The target is a phage head-tail adaptor from Sphingomonas: MGLDTGSLDRRIRIERDGKPSHDGLQNVPGKPFPLATVWAQYKPARGQERFDLATREAEIPVAFIIRWSRTVADVGPADRVRYPAKDDGQLFEIIAAPREIGRRDGLELTCRAVKAG

Starting antibody Fv, numbered sequentially along each chain: VH: EVQLQESGPSLVKPSQTLSLTCSVTGDKLGISAASWIRKFPGNKLEYMGYIDQEGEQDYHPSLKSRISITRDTSKNQHYLQLSSVTTEDTATYYCANAPMEYWGEGTLVTVSA VL: DIVLTQSPATLSVTPGDSVSLSCRASQSVHGDLHWYQQKSHESPRLLIKYASELVSGIPSRFSGSGSGTDFTLSINSVETEDFGMYFCQQFVTDGVTFGGGTKLEIK

Predicted structure:
Amino acid sequence: MGLDTGSLDRRIRIERDGKPSHDGLQNVPGKPFPLATVWAQYKPARGQERFDLATREAEIPVAFIIRWSRTVADVGPADRVRYPAKDDGQLFEIIAAPREIGRRDGLELTCRAVKAG
Amino acid sequence: EVQLQESGPSLVKPSQTLSLTCSVTGDKLGISAASWIRKFPGNKLEYMGYIDQEGEQDYHPSLKSRISITRDTSKNQHYLQLSSVTTEDTATYYCANAPMEYWGEGTLVTVSA
Amino acid sequence: DIVLTQSPATLSVTPGDSVSLSCRASQSVHGDLHWYQQKSHESPRLLIKYASELVSGIPSRFSGSGSGTDFTLSINSVETEDFGMYFCQQFVTDGVTFGGGTKLEIK
């Protein structure tokens, strides 16, 4: 079953760390770069009724569904999502291997918001 | 099938505000996200900006000081306002769904004294 | 901003010819490149998404290839309905940009 174009209605940025470098004594982490900026569908936590939210502490996983493409086919838990797709947008970590939707129609990115501090 | 239709004045005077409406119809009602694109004489296309499902907007940097993209979800309409227009804003204006897979027919707006 | 340079600006062909249209990006757009067709008096129509994925309903004589900075739209055996403008579009960064277009016209 293909992706409904109208449901892709949020602009997200997928970020990846560049290759690590070595300064002679230690590995230096790679610099983040935008892998892709794409339209996505937002899915709130599955099966979650909105009862008792005031008493819950855990950040609830959410999903972004995007079009499948060769650019994003290898997106994984080392990558991150930023929404809105701006430098000051909320950062989300990808917490599971992306789930392919249909036959290369889409990818579901299961994510959790990264807390500031 | 989603259908988009631009409407608004075809002639605007310099220094005025250009205001356009995009009406969304079809079997995908409730779409709240849209992109706006314009095509200048000479076939140059410029992405103007978007409003997404949550109301987040982002605009082409050259337009940020005079553009506003808004919507009325109850009417399935999106709006473009471009203030302080000049003759350089003469173009055919299109609205499109967010990922630009479906485009409206476009409306020519001429800015002339 | 990423600049997309399309070449040639105009391509004059006879129906039945096979052609290739080029789009070159000033920096990598990976595979985040769409191709649109716009005929006279019509709105743009998406032909190829993500560099190589043919949109449902588009004839199989159209194909796309490339990644990174160099992309090609190919039309095998041009038909009379294919004449018009062709634009590439990238969306890999914060800015969405279009190429300047290639006009495909009858010789």
């Amino acid at each position: 079953m293909g992706l409904d174009t109208g449901s892709l209605d949020r602009r997200i940025r997928i970020e990846r760390d560049g290759k690590p470098s070595h300064d002679g004594l230690q590995n230096v982490p790679g610099k983040p770069f935008p892998l892709a900026t794409v339209w996505a569908q937002y899915k709130p936590a599955r099966g979650q009724e909105r009862f008792d939210l005031a008493t819950r502490e855990a950040e609830i996983p959410v999903a972004f569904i995007i079009r499948w493409s060769r650019t994003v086919a290898d997106v994984g838990p080392a990558d991150r999502v930023r929404y809105p797709a701006k430098d000051d947008g909320q950062l989300f970590e990808i917490i599971a291997a992306p789930r392919e939707i249909g036959r290369r129609d889409g990818l579901e990115l299961t994510c959790r918001a990264v807390k500031a501090g | 099938e989603v259908q988009l239709q631009e409407s608004g004045p075809s002639l605007v005077k310099p220094s005025q505000t250009l205001s356009l409406t995009c009406s969304v119809t079809g079997d995908k009602l409730g779409i709240s996200a849209a992109s706006w694109i314009r095509k200048f004489p000479g076939n140059k296309l410029e992405y103007m900006g978007y409003i997404d499902q949550e109301g987040e907007q982002d605009y082409h940097p050259s337009l940020k000081s005079r553009i506003s993209i808004t919507r009325d979800t109850s009417k399935n309409q999106h709006y473009l306002q471009l203030s302080s227009v000049t003759t350089e804003d003469t173009a055919t204006y299109y609205c499109a769904n967010a990922p630009m897979e479906y485009w409206g027919e476009g409306t020519l707006v001429t800015v002339s004294a | 901003d990423i600049v997309l340079t399309q070449s040639p600006a105009t391509l004059s062909v006879t129906p039945g010819d096979s052609v290739s249209l080029s789009c070159r990006a000033s920096q990598s757009v990976h595979g985040d490149l769409h191709w649109y067709q716009q005929k006279s008096h019509e709105s743009p129509r998406l032909l190829i998404k993500y560099a190589s994925e043919l949109v449902s309903g588009i004839p199989s004589r159209f194909s796309g290839s490339g990644s990174g900075t160099d992309f090609t739209l190919s039309i095998n055996s041009v038909e009379t309905e294919d004449f018009g403008m062709y634009f590439c579009q990238q969306f890999v960064t914060d800015g969405v940009t279009f190429g300047g277009g290639t006009k495909l016209e009858i010789k």

Every structure and binding outcome here is computed rather than measured.

## Variant 1

Problem: Does VL D32T make this binder stickier to the target?

Solution: No, it is predicted to be about equally sticky, so the starting design remains the incumbent. Both side chains only graze target Ala36 and Thr71. VL Glu53 loses its salt bridge to target Arg67, perhaps offset by VH Asp52 meeting target Trp39.

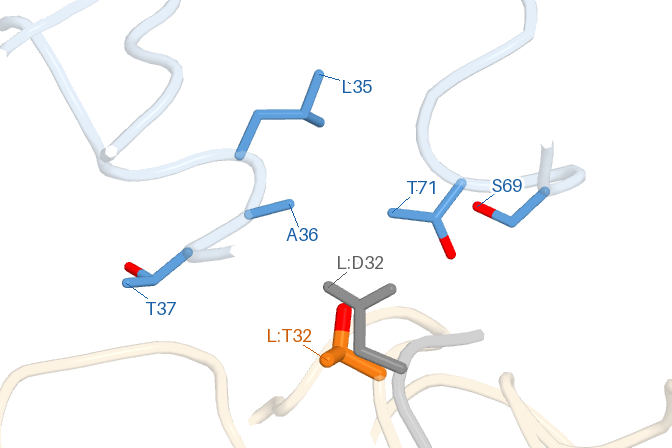
VL D32T, old side chain gray and new orange, with target Ala36, Ser69 and Thr71 in blue. Only one of the repeated predictions is pictured each time, with dashes for its possible hydrogen bonds; some don't hold up in repeat predictions, and the text doesn't count them.

## Variant 2

Problem: How does VH Y102F affect complex formation?

Solution: Complex formation is predicted to be favoured, making this the incumbent. Neither ring at this CDR-H3 position holds a steady target contact, so removing the hydroxyl probably acts indirectly. Nearby, VH Ala98 gains contact with target Asp9, and VH Pro99 and Glu101 engage target Gly6.

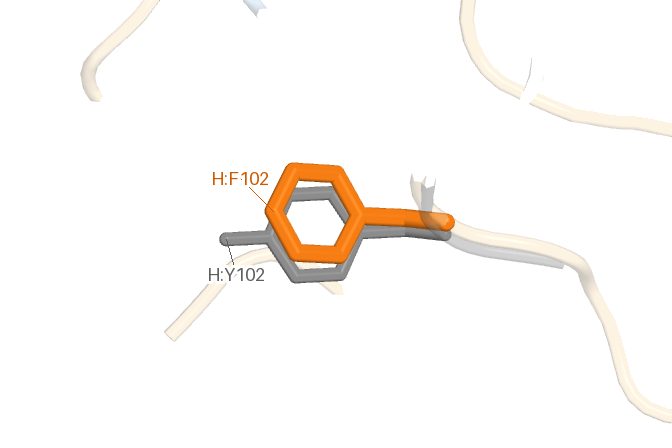
VH Y102F, with the old binder overlaid on the new pose and no target residue close enough to draw.

## Variant 3

Problem: I only have budget for variants that improve binding. Does VL E53Q qualify?

Solution: It doesn't; predicted binding goes down, and the incumbent stays. The CDR-L2 glutamate forms a salt bridge with target Arg67, which glutamine merely brushes. Their similar size suggests that the charge matters.

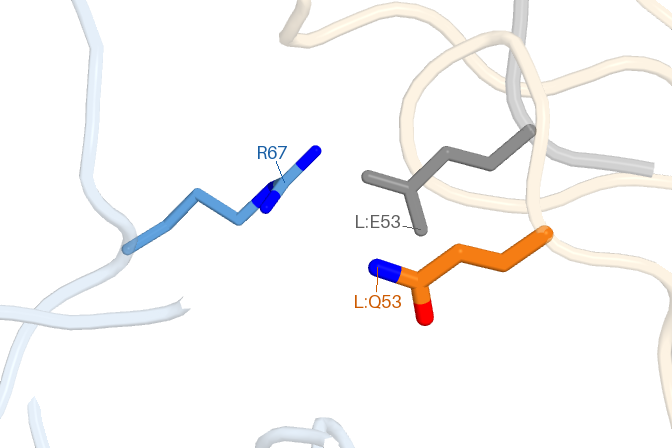
VL E53Q beside target Arg67.

## Variant 4

Problem: Do VH A33V and VL F91W make the binder stickier?

Solution: No, it is predicted to be far less sticky, and both are discarded. In CDR-H1, valine loses alanine's faint contact with target Asp9. In CDR-L3, tryptophan retains phenylalanine's contacts and adds packing against target Arg11, but the pose shifts and VH Pro99 leaves target Gly6 and Trp39. Extra bulk at either site could be responsible.

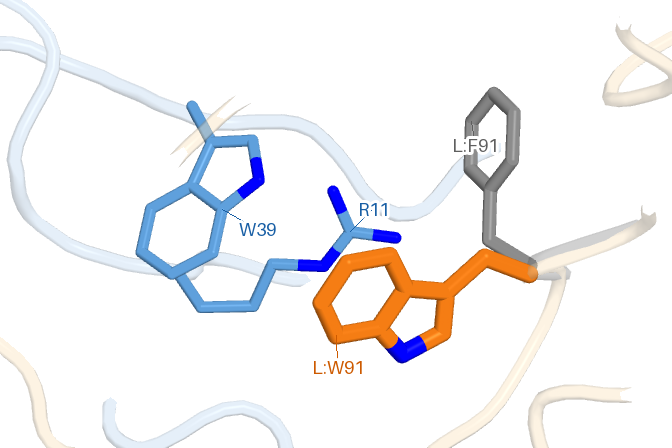
VL F91W near target Arg11 and Trp39, with the old binder overlaid on the new pose.

## Variant 5

Problem: What does VH Y50R do to complex formation?

Solution: Complex formation is predicted to be strongly disfavoured, so tyrosine stays. This CDR-H2 residue lies against target Arg10, Arg11 and Trp39 and hydrogen-bonds to the Arg11 backbone. Another positive charge there plausibly causes repulsion, but the variant's pose is too uncertain to assign new contacts.

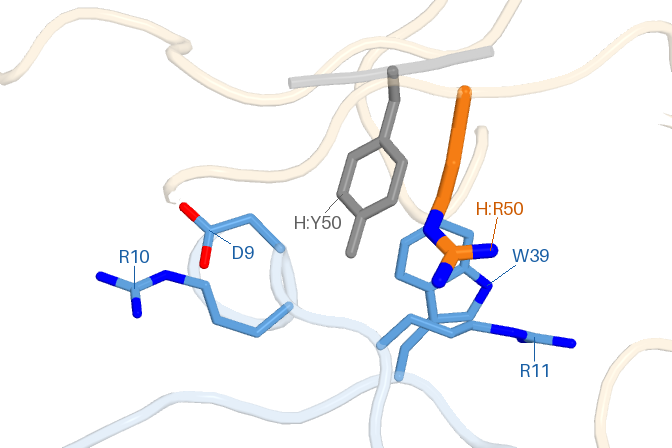
VH Y50R with target Arg10, Arg11 and Trp39.

## Variant 6

Problem: Does VL D94W qualify for a budget reserved for better binders?

Solution: It doesn't; predicted binding is flat, and aspartate stays. CDR-L3 trades a salt bridge with target Arg13 for glancing contacts with target Arg11 and Thr37. New VH contacts with target Trp39 may compensate.

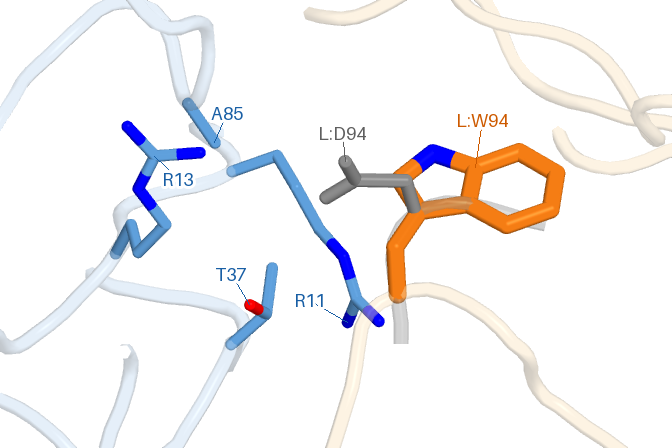
VL D94W with target Arg11, Arg13 and Thr37.

## Variant 7

Problem: Is the binder stickier with VH I31N?

Solution: Yes, it is predicted to be stickier and becomes the incumbent. Neither residue at this CDR-H1 position steadily touches the target. VH Gln53 regains a backbone hydrogen bond with target Asp9 but loses packing against target Arg10, so the contacts offer no clear explanation.

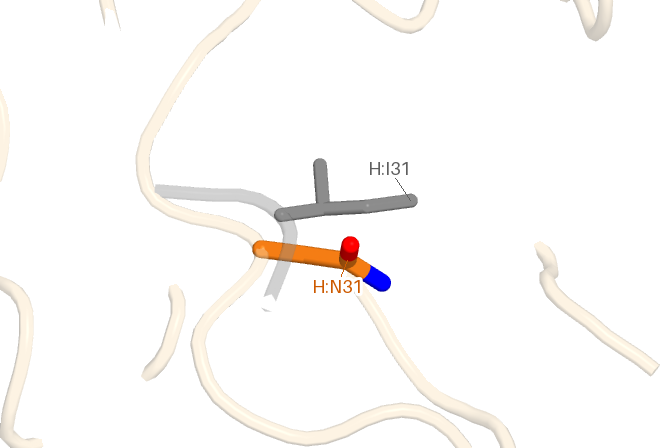
VH I31N, with no target residue near enough to draw.

## Variant 8

Problem: How do VL G31E and VL V92A affect complex formation?

Solution: Complex formation is predicted to be favoured, and both join the incumbent. In CDR-L1, glycine has no steady contact, whereas glutamate forms a salt bridge with target Arg67. In CDR-L3, alanine skims target Thr37 just as valine does. The new charge pair is a plausible contributor, but neither mutation is tested alone.

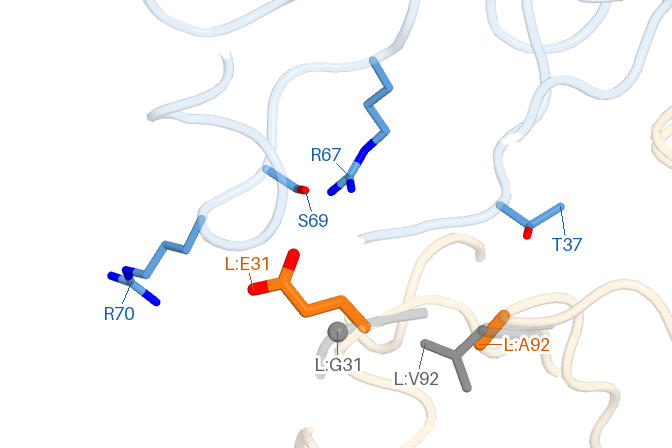
VL G31E and VL V92A with target Thr37 and Arg67.

## Variant 9

Problem: If I can only fund gains in binding, does VH E54A qualify?

Solution: It doesn't; computed binding is about level, so glutamate stays. Alanine gives up this CDR-H2 position's salt bridge and packing with target Arg10, leaving only light contact. That charge pair appears dispensable.

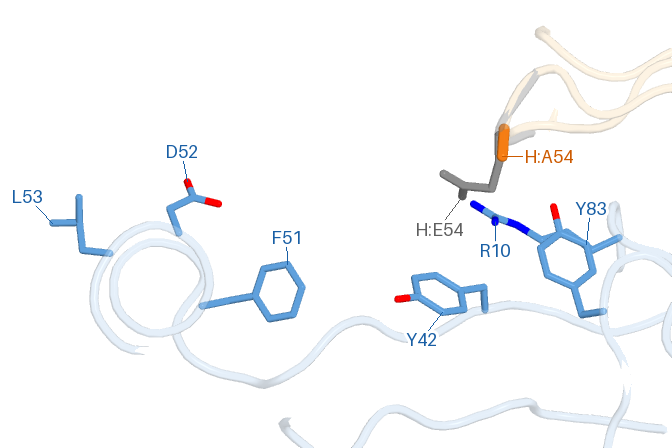
VH E54A with target Arg10 and Tyr83.

## Variant 10

Problem: Does VH P99E make the binder stickier?

Solution: No, it is predicted to be far less sticky, and the incumbent stands. The CDR-H3 proline rests against target Gly6 and Trp39, while glutamate meets target Leu8 and Trp39. VH Tyr50 and Asn97 also lose hydrogen bonds to the target backbone. Proline's rigid ring may hold the loop in a shape that supports these contacts.

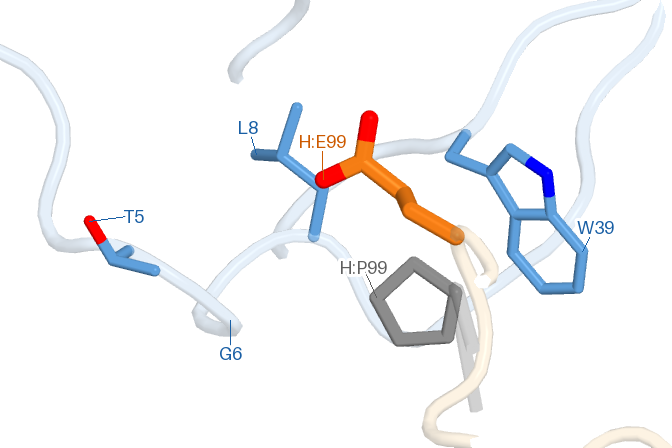
VH P99E with target Gly6, Leu8 and Trp39.

## Variant 11

Problem: What happens to complex formation with VH L29V and VH P99E?

Solution: It is predicted to be strongly disfavoured, and neither is kept. In CDR-H1, valine loses leucine's slight contact with target Ser7. VH Glu99 now forms a salt bridge with target Arg67, yet proline's Gly6 contact and the same hydrogen bonds disappear. Given its effect alone, P99E could account for the decline.

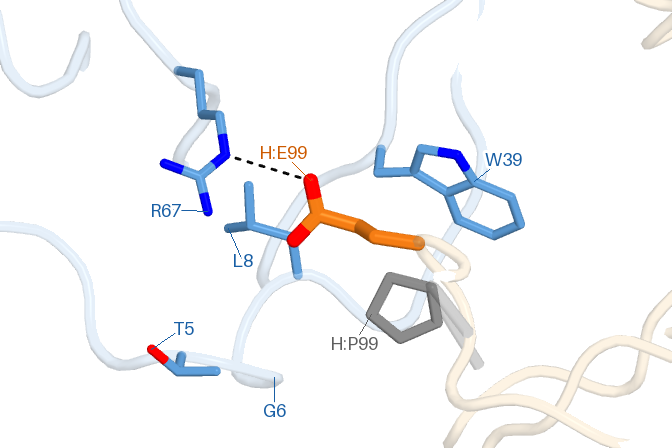
VH P99E with target Gly6, Trp39 and Arg67.

## Variant 12

Problem: My budget covers only improved binders. Do VL K49L and VL T93V together qualify?

Solution: They don't; predicted binding falls sharply, and both are dropped. The framework lysine's hydrogen bond to target Thr5 gives way to leucine packing against target Arg67. In CDR-L3, threonine's backbone hydrogen bond to target Arg11 is lost, and valine only grazes target Pro34. The pose shifts, and either mutation could be the cause.

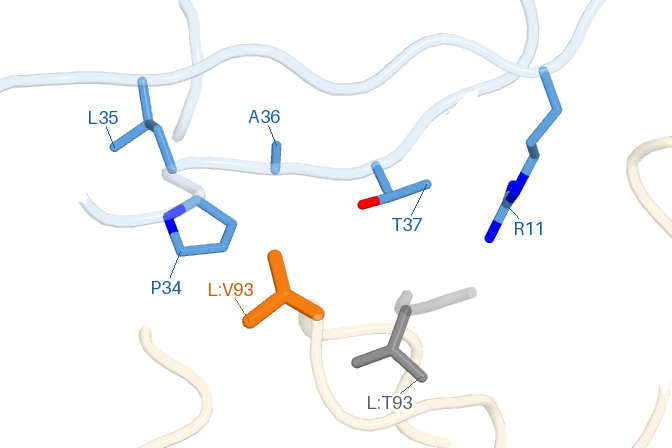
VL T93V with target Arg11, Pro34 and Thr37.

## Variant 13

Problem: Is the binder stickier with VH N97L and VL Y50N?

Solution: No, it is modelled as far less sticky, leaving the incumbent unchanged. In CDR-H3, leucine loses asparagine's hydrogen bond to the target Gly6 backbone. In CDR-L2, tyrosine lies against target Thr5 and Arg67, whereas the smaller asparagine scarcely reaches Arg67. The binder shifts, possibly through both losses.

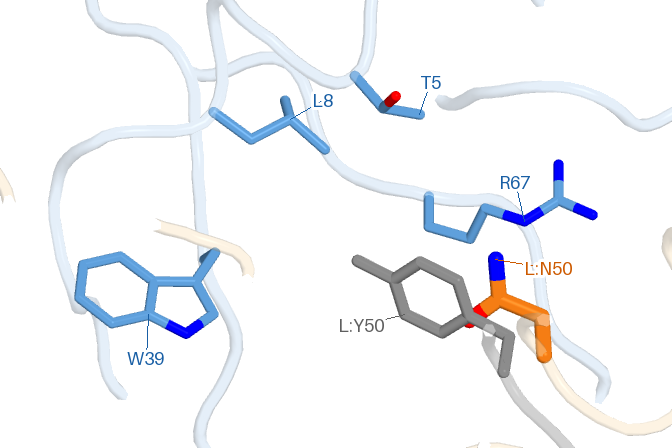
VL Y50N with target Thr5, Trp39 and Arg67.

## Variant 14

Problem: How does complex formation respond to VH E101M?

Solution: It is predicted to be disfavoured, so glutamate stays. Methionine preserves this CDR-H3 position's packing against target Thr5 and Gly6 but loses the hydrogen bonds to both. Those bonds seem to outweigh any repulsion between glutamate and nearby target Asp4.

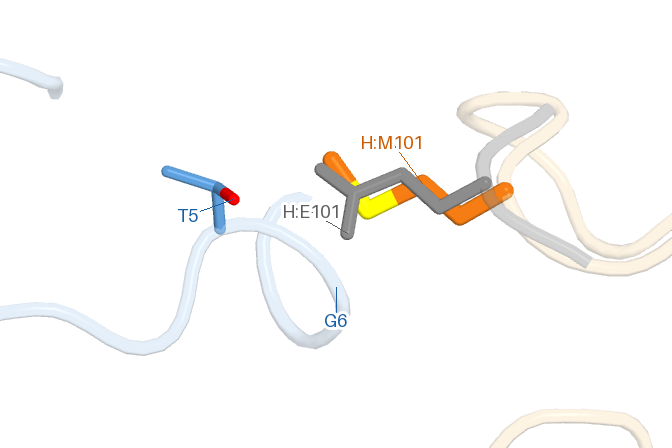
VH E101M beside target Thr5 and Gly6.

## Variant 15

Problem: I can only pay for stronger binding. Does VH Q53G qualify?

Solution: It doesn't; predicted binding drops steeply, and glutamine stays. Glycine keeps the CDR-H2 backbone hydrogen bond with target Asp9 but loses the packing against it. VH Tyr50 and Asn97 lose their hydrogen bonds too, suggesting that a more flexible loop unsettles the wider interface.

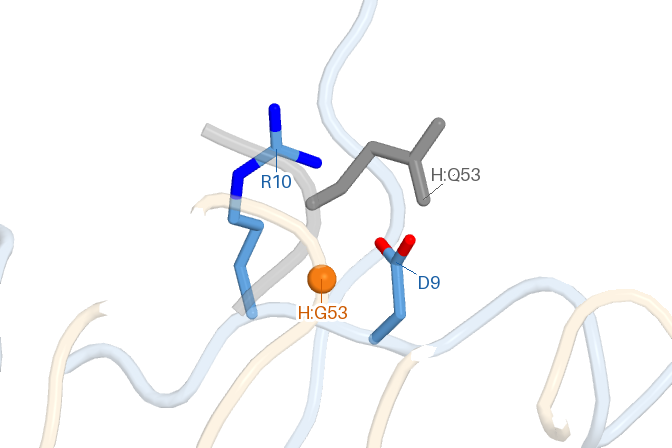
VH Q53G beside target Asp9 and Arg10.

## Variant 16

Problem: Do VL Y50F and VL F91W make the binder stickier?

Solution: No, it is predicted to be far less sticky, and neither is adopted. Without its hydroxyl, the CDR-L2 ring keeps target Arg67 but exchanges target Thr5 for Ser69. In CDR-L3, tryptophan presses against target Arg11 and loses the backbone hydrogen bond to it. Both variants containing F91W fare poorly, though neither isolates it.

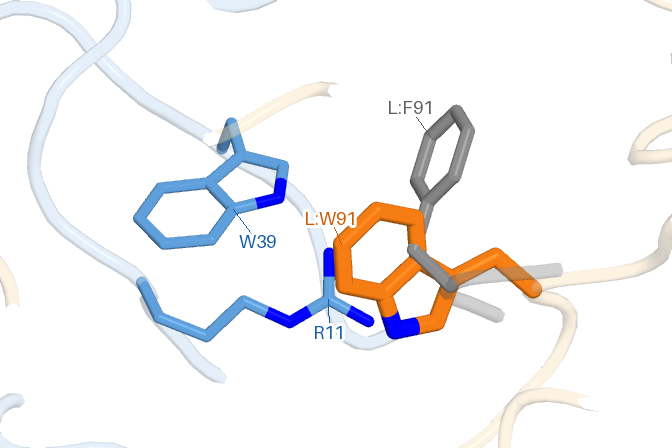
VL F91W with target Arg11 and Trp39.

## What the predictions favour

The overall best design carries VH I31N, VH Y102F, VL G31E and VL V92A. It is predicted to bind far better than the start, with a confidently modelled interface.

Its sequence is: VH: EVQLQESGPSLVKPSQTLSLTCSVTGDKLGNSAASWIRKFPGNKLEYMGYIDQEGEQDYHPSLKSRISITRDTSKNQHYLQLSSVTTEDTATYYCANAPMEFWGEGTLVTVSA VL: DIVLTQSPATLSVTPGDSVSLSCRASQSVHEDLHWYQQKSHESPRLLIKYASELVSGIPSRFSGSGSGTDFTLSINSVETEDFGMYFCQQFATDGVTFGGGTKLEIK

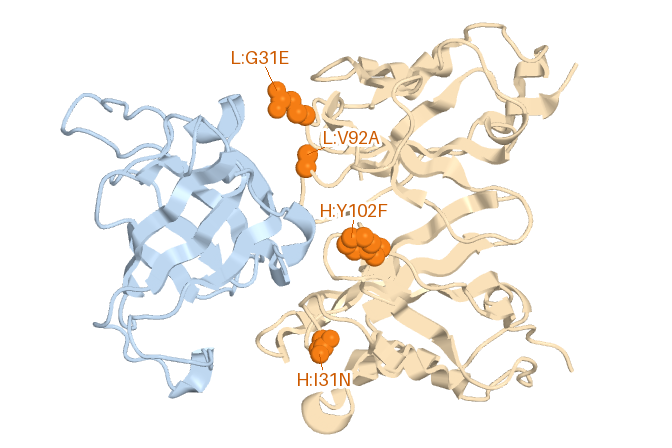
The final complex, with the target pale blue, the binder pale orange and the mutated side chains as orange spheres.

The predictions favour a close, hydrogen-bonded fit along target Thr5 to Arg11, with packing around target Trp39. CDR-H2 supplies aromatic VH Tyr50 and the side chain of VH Gln53. CDR-H3 supplies rigid VH Pro99, hydrogen-bonding VH Glu101 and probably polar VH Asn97. Away from direct contact, asparagine is preferred at VH 31 and phenylalanine at VH 102.

At target Arg67, they favour acidic VL Glu53 and probably VL Glu31. Hydrogen-bonding VL Lys49 and Thr93 and aromatic VL Tyr50 and Phe91 also look worth keeping, though that evidence comes from paired mutations. The salt bridges from VH Glu54 and VL Asp94 appear to matter less.

The predictions argue against arginine at VH 50, glycine at VH 53, glutamate at VH 99, methionine at VH 101, neutralising VL Glu53 and, less certainly, extra bulk at VL 91.